# Fitting a minibinder to an OsmC family protein

How does a small protein grip a surface where short, greasy side chains lie among charged ones? Covering nonpolar groups can pay, but burying a charge without a partner costs energy. This is the problem posed by a largely helical site on an OsmC family protein from Alphaproteobacteria.

Target: MNTQAMEKPAKVAKNGVDVPTLLATIGVVKDAPPAAQFQFRAKGEWVSGTHSRATVNGFFGAGEEQGRAQDFVIEGDHPAVVCGADKAPTPIEYLLSALAACLTAGVGNIASVRQIDLESVETTVEGDIDMQGILGLDDNVRNGFNTIRATVKIKGDAPAEALERVVQQSIARSAVFDMLTNGTKLDVTAVAA

Starting binder, 63 residues: NEETRRLAEEVIRRVREKYGEIDDEDYDFEEDSGKAEGILFAARHLRRNPSSPVVPFLKVALR

Folding the sequences together gives this model.
Amino acid sequence: MNTQAMEKPAKVAKNGVDVPTLLATIGVVKDAPPAAQFQFRAKGEWVSGTHSRATVNGFFGAGEEQGRAQDFVIEGDHPAVVCGADKAPTPIEYLLSALAACLTAGVGNIASVRQIDLESVETTVEGDIDMQGILGLDDNVRNGFNTIRATVKIKGDAPAEALERVVQQSIARSAVFDMLTNGTKLDVTAVAA
Amino acid sequence: NEETRRLAEEVIRRVREKYGEIDDEDYDFEEDSGKAEGILFAARHLRRNPSSPVVPFLKVALR
């Protein structure tokens, strides 16, 4: 008698995520993979000392160049204790922030697609590093973080297990997490002009 | 938005031509769905929401 067992309600916008549009986008990409080809860019310039300024604006995606309402400016520097001008966060702090942003955005999207109301999401990321590597003082010390730790604190209108599954799916789909754990091919060219 | 409406109608027509009548009412991106259900959902979404940013994705799908 339950031939009308198609009682799943239509999904609606939630937590500030336009869920119907997101599902539409995923639906196109699933059936037309070329639409999923994206290229992101950043251009950085030296300002002084260890201070840099990067601009992020247009990118390629969904088959065309995409514009933005404005340029985003991201500055980097070293802290004073290591002889920087302390004008901006240090590059490895941006790496931690990128992971936090990526996991947090994933939680927002996944909880919303699952129609879970979120009360709060806080993502804390820490990294340990031995500076001897980047200073070139010991070849046995790697340049980057030895360990990165992340904690995602999530509160919402669902059982604890469901909320934890949202976090796990965000981790499973995170581009930043993937690049940190599996690496990404790098090709750097030096050109003296 | 006449251009976006035409885009949506064209996608719907091509899906029906290639796959016959299919139903997108229970489209669920987390479950294995049949071929073309996602793009049909997206085209119908665009028809209801002509300002949707899904337009460039659908244009790629028509190629």
């Amino acid at each position: 008698m339950n031939t009308q067992a198609m009682e799943k309600p239509a999904k609606v916008a939630k937590n500030g995520v336009d869920v119907p549009t997101l599902l539409a986008t995923i639906g196109v990409v699933k059936d037309a993979p070329p639409a999923a080809q994206f290229q992101f860019r950043a251009k950085g310039e030296w300002v002084s000392g260890t201070h840099s300024r990067a601009t992020v604006n247009g990118f390629f995606g969904a088959g065309e160049e995409q514009g933005r309402a404005q340029d985003f400016v991201i500055e980097g520097d070293h802290p004073a204790v290591v002889c920087g001008a302390d004008k901006a966060p240090t590059p490895i702090e941006y790496l931690l922030s990128a992971l936090a942003a990526c996991l947090t955005a994933g939680v927002g999207n996944i909880a919303s697609v699952r129609q879970i109301d979120l009360e709060s999401v806080e993502t804390t990321v820490e990294g340990d590093i031995d500076m001897q590597g980047i200073l070139g003082l010991d070849d046995n010390v790697r340049n980057g973080f030895n360990t990165i730790r992340a904690t995602v604190k999530i509160k919402g209108d669902a059982p604890a297990e469901a909320l934890e599954r949202v976090v796990q799916q965000s981790i499973a789909r995170s581009a930043v997490f993937d690049m940190l754990t599996n690496g990404t091919k790098l090709d750097v060219t030096a050109v003296a002009a | 938005n006449e251009e976006t409406r035409r885009l949506a109608e064209e996608v719907i027509r091509r899906v029906r031509e290639k796959y016959g009548e299919i139903d997108d009412e229970d489209y669920d991106f987390e479950e294995d769905s049949g071929k073309a259900e996602g793009i049909l959902f997206a085209a119908r979404h665009l028809r209801r929401n002509p300002s949707s940013p899904v337009v460039p994705f659908l244009k790629v799908a028509l190629r």

Every complex here is a computer model, and every outcome is a prediction rather than a measurement. Each candidate carries a substitution in the binder and is compared with the reference, the best design so far.

## 1. S33->Y

What happens when a loop serine becomes a large aromatic residue?

Prediction: The candidate binds worse, and serine stays. S33 hydrogen-bonds to the target's K30. Tyrosine rests against that lysine and bonds to it through its own backbone instead, apparently a poor exchange for the small hydroxyl side chain.

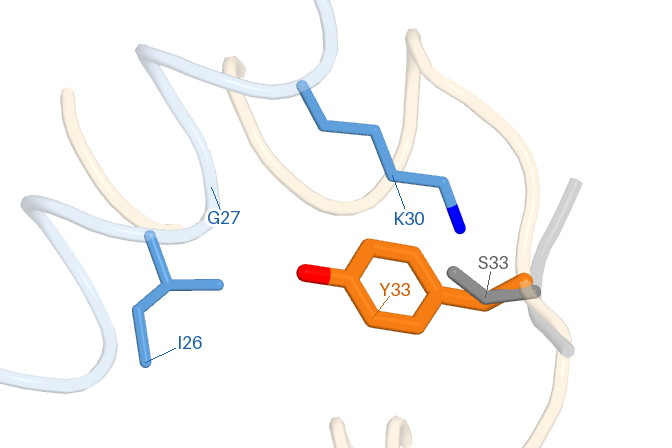
S33->Y near I26, G27 and K30, with the old side chain gray, the new one orange and target residues blue. These views use one predicted model apiece and draw its polar contacts as dashes; the discussion ignores those that don't recur across predictions.

## 2. D32->R

What does reversing a charge in the same loop do?

Prediction: It strengthens binding, and this candidate becomes the reference. D32 has no lasting target contact, and arginine only grazes the target's K30, another positive residue. The benefit may be indirect, since the backbone of binder D28 gains a hydrogen bond to K30.

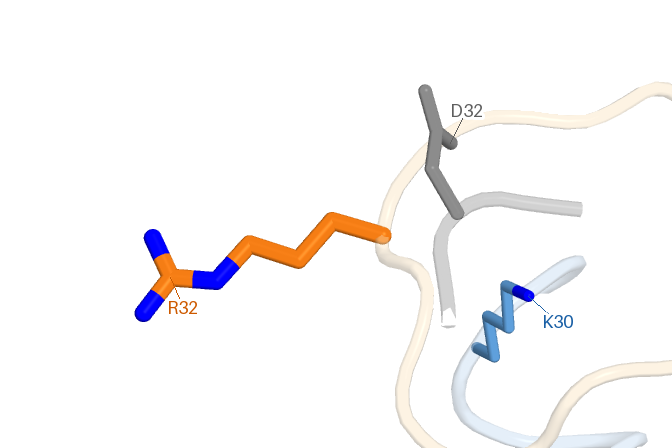
D32->R near target K30, with the old binder laid onto the new pose.

## 3. F57->D

Can an acid replace a phenylalanine in the binder's third helix?

Prediction: Binding is far weaker, so F57 remains. Its ring lies against the target's T25, V28, V29, F38 and A62, whereas the aspartate candidate cannot be placed reliably. A short, charged side chain probably both underfills this mostly nonpolar patch and resists leaving water.

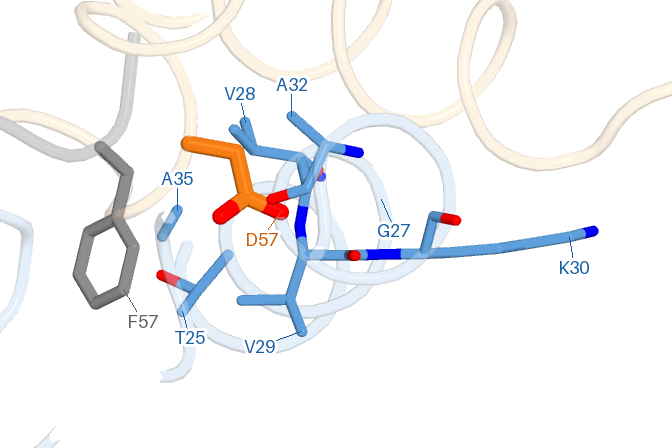
F57->D, laid onto the earlier pose, among target residues including T25, V28, V29 and A35.

## 4. F41->Y

How does a ring in the second helix take an added hydroxyl?

Prediction: The substitution is harmless but no improvement, and the reference stands. Both rings cover the target's L23 and A24, suggesting that the hydroxyl matters little.

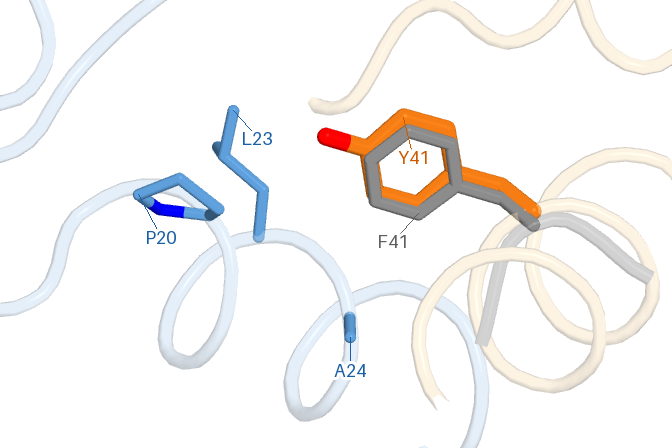
F41->Y beside target P20, L23 and A24.

## 5. F41->L

What about leucine at that position?

Prediction: The candidate binds worse, and phenylalanine is kept. Leucine loses steady contact with target L23 and A24. Binder Y27 also loses its hydrogen bonds to the backbone of target L23 and G27, although binder D28 gains a salt bridge with target K8. Position 41 seems to need an aromatic ring's reach.

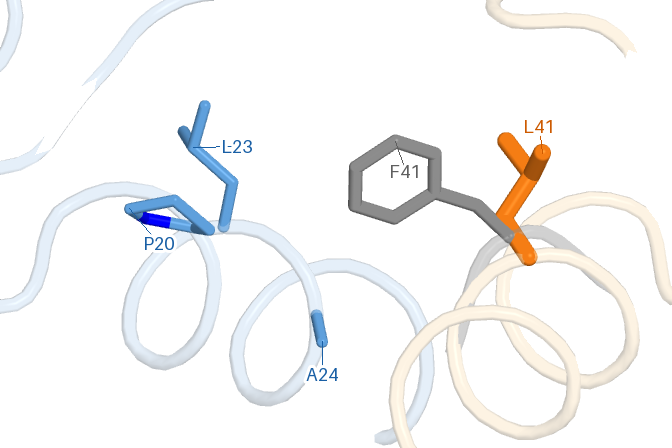
F41->L beside target P20, L23 and A24.

## 6. I39->K

Binder I39, in the second helix, faces the target's D31; how does lysine fare there?

Prediction: It greatly weakens binding and is dropped. Isoleucine leans on D31 and hydrogen-bonds to it through the backbone, while lysine yields no trustworthy complex. Opposite charges are evidently not enough; the branched, nonpolar side chain may help seat that backbone.

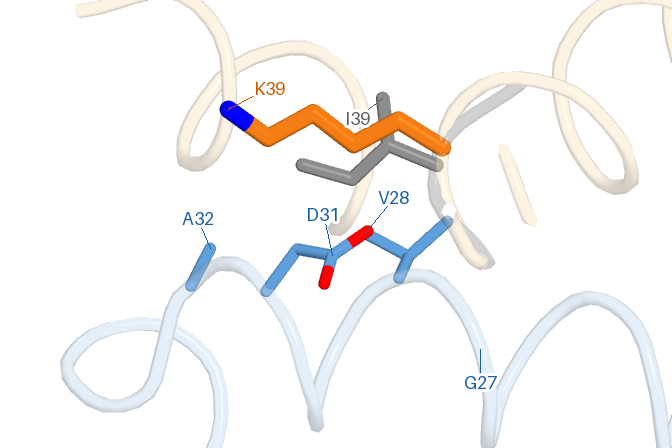
I39->K near target G27, V28, D31 and A32.

## 7. K35->Y

What if a nearby loop lysine becomes tyrosine?

Prediction: The candidate binds far worse, so K35 stays. Lysine only brushes the target's D31, yet with tyrosine the binder's placement becomes uncertain. So light a contact does not explain the loss, though charge or loop shape could contribute.

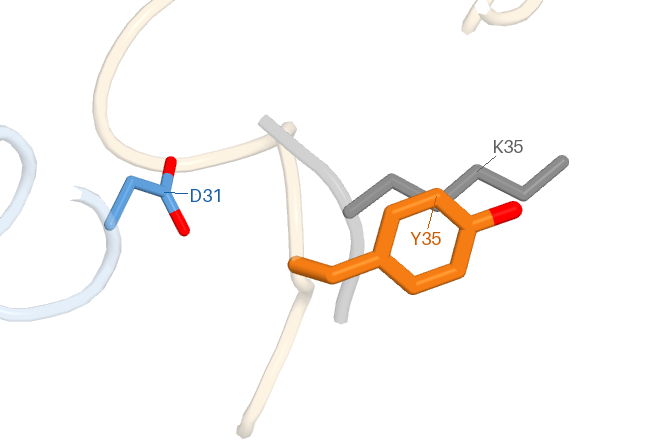
K35->Y next to target D31.

## 8. A42->T

How does a slightly larger residue suit this spot in the second helix?

Prediction: Threonine is very harmful, and alanine remains. A42 sits against the target's A24, but the candidate has no dependable bound arrangement. A branched, polar side chain may crowd this close approach, and threonine also favors helices less.

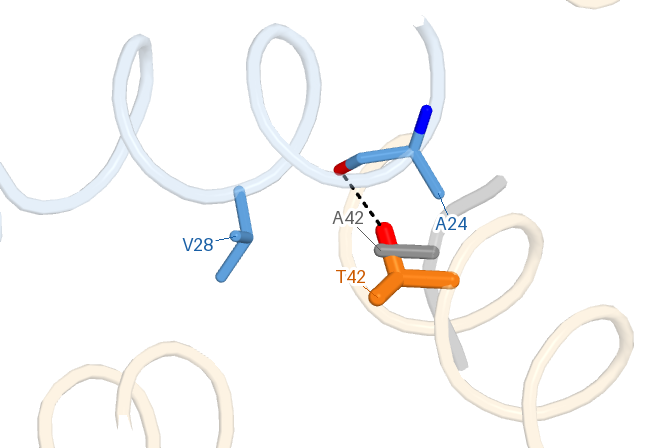
A42->T facing target A24 and V28.

## 9. R32->P

What does proline do at loop position 32?

Prediction: It weakens binding, and arginine is retained. Proline presses on the target's K30 more than arginine does, but binder D28 loses its backbone hydrogen bond to K30, and binder Y27 its bonds to the target's backbone. The rigid ring plausibly reshapes the loop.

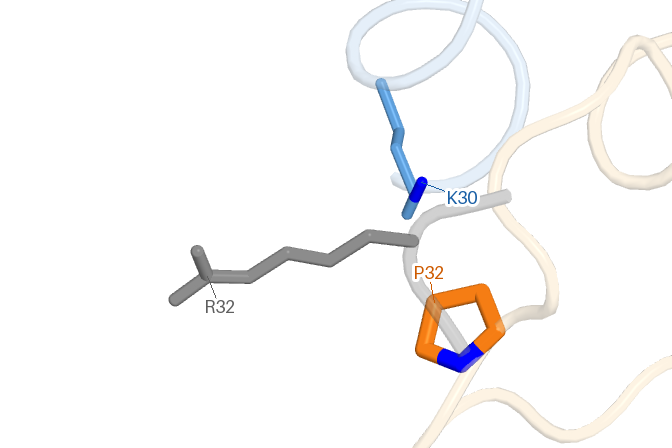
R32->P near target K30, with the old binder laid onto the new pose.

## 10. D28->Y

Can tyrosine stand in for this loop aspartate?

Prediction: Binding is much worse, and D28 stays. Its backbone hydrogen-bonds to the target's K30, whereas the tyrosine candidate's position is unresolved. Aspartate forms a salt bridge with target K8 in the starting design, so a small acid may suit these lysine-rich surroundings.

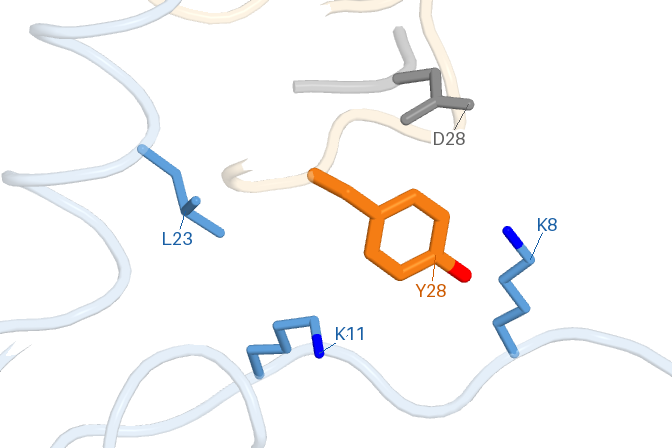
D28->Y, laid onto the earlier pose, near target K8, K11 and L23.

## 11. V60->A

What follows from shortening a valine in the third helix?

Prediction: The candidate binds worse, so valine remains. V60 covers the target's P34 and A35; alanine reaches only A35. Binder P56 also leaves target A62. The lost packing seems to outweigh a new backbone hydrogen bond between binder I39 and target G27.

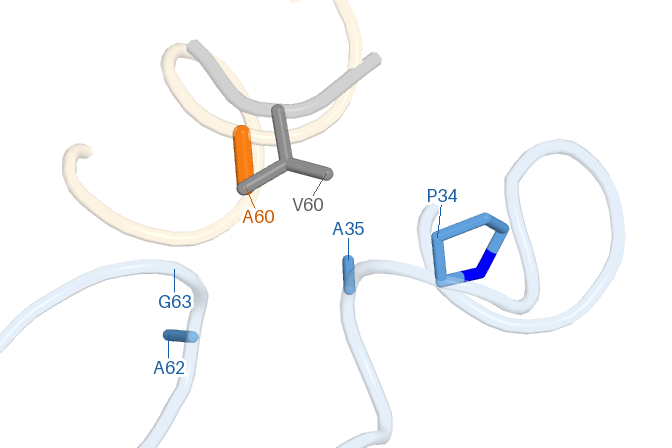
V60->A near target P34, A35, A62 and G63.

## 12. F29->W

How does a bigger ring behave at loop position 29?

Prediction: Binding is essentially unchanged, and the reference keeps phenylalanine. Either ring lies against the target's L23 and V113, so tryptophan appears to fit without finding additional partners.

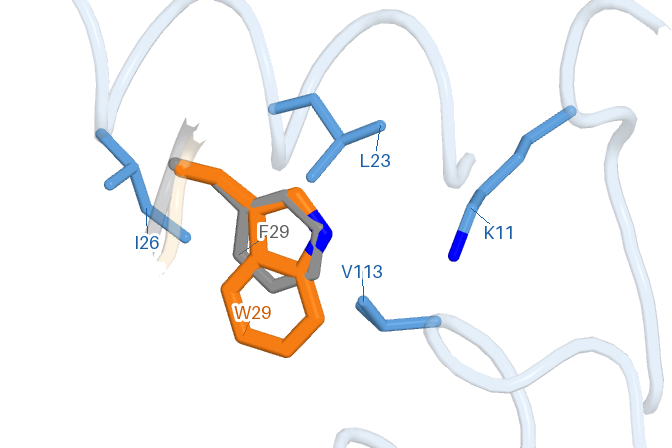
F29->W among target K11, L23, I26 and V113.

## 13. A36->G

What comes of removing a methyl group just before the second helix?

Prediction: It is helpful, and the candidate becomes the reference. A36 makes only glancing contact with the target's D31, while glycine forms a backbone hydrogen bond to it. Binder I39 and R63 also gain hydrogen bonds to the backbone of target G27 and G63, respectively. Glycine's flexibility may let the loop settle closer.

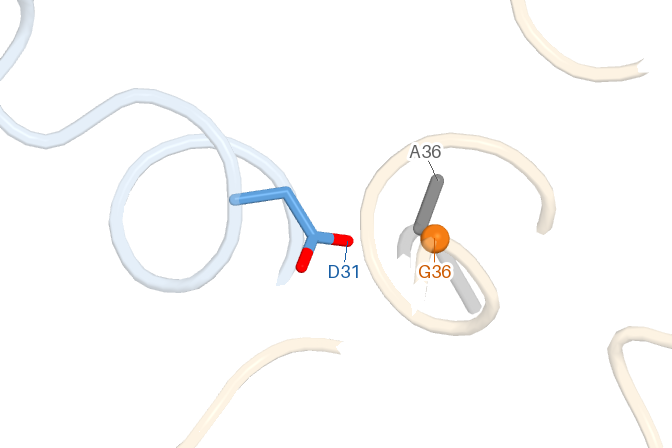
A36->G beside target D31.

## 14. P56->L

What if leucine replaces the proline in the third helix?

Prediction: The candidate binds better and becomes the reference. Both residues touch the target's A62, but leucine may offer more nonpolar surface and a more regular helix. The distant loop shifts too: binder D26, D28 and F29 gain packing against target A10, K8 and I26, respectively, while binder Y27 loses its hydrogen bonds to the target's backbone. Which effect dominates is unclear.

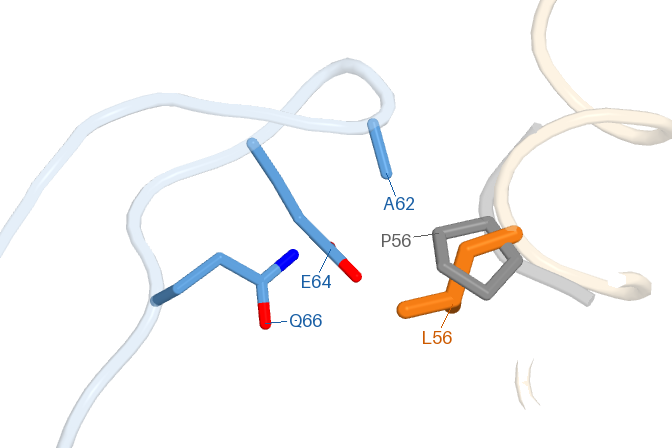
P56->L near target A62, E64 and Q66.

## 15. S52->M

How does methionine fare in the loop before the third helix?

Prediction: It weakens binding sharply, and serine stays. S52 skims the target's T21, while methionine finds no stable partner. Binder D26, F29 and L56 lose contact with target A10, G27 and A62, respectively. Serine may cap the start of the helix and so help position the interface.

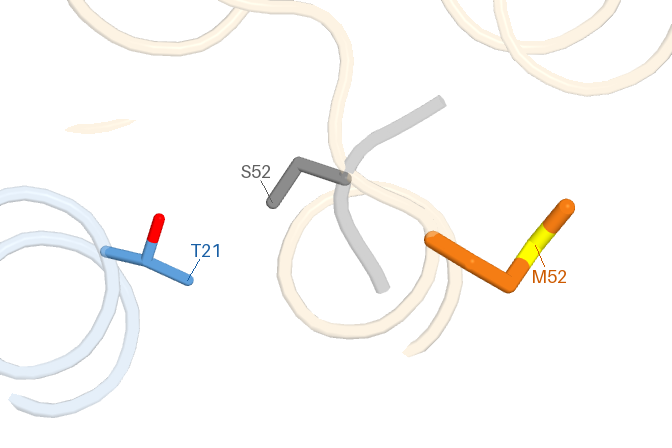
S52->M near target T21.

## What this target wants

The best design carries D32->R/A36->G/P56->L. It is predicted to bind far better than the starting binder, with a confidently modeled interface.

Final binder: NEETRRLAEEVIRRVREKYGEIDDEDYDFEERSGKGEGILFAARHLRRNPSSPVVLFLKVALR

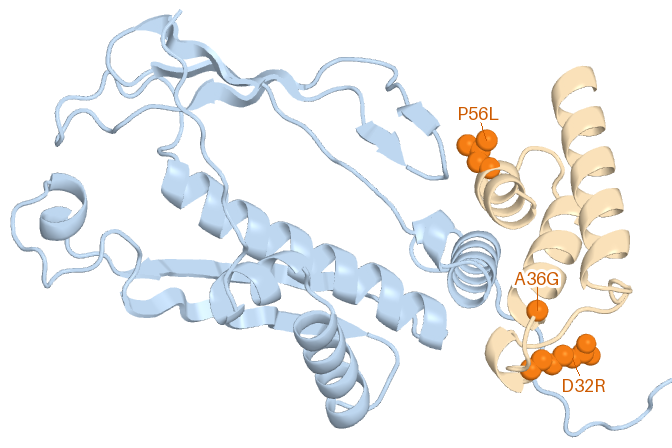
The whole final complex, with the target pale blue, the binder pale orange and side chains that differ from the start as orange spheres.

The predictions favor a nonpolar binder face with carefully sized side chains. Binder F57 covers the patch around target V28, V29 and F38, flanked by leucine at 56 and valine at 60. Position 41 wants an aromatic ring over target L23 and A24, position 42 a small alanine, and position 29 accepts phenylalanine or tryptophan.

Around target D31, they favor backbone hydrogen bonds from binder residues 36 to 39, with glycine at 36 and isoleucine at 39. In the binder's loops, they prefer D28, R32, S33, K35 and S52.

They argue against charge at binder positions 39 and 57, smaller side chains at 41 and 60, threonine at 42, proline at 32, methionine at 52, and tyrosine at 28, 33 or 35, even where the existing residue makes little contact with the target.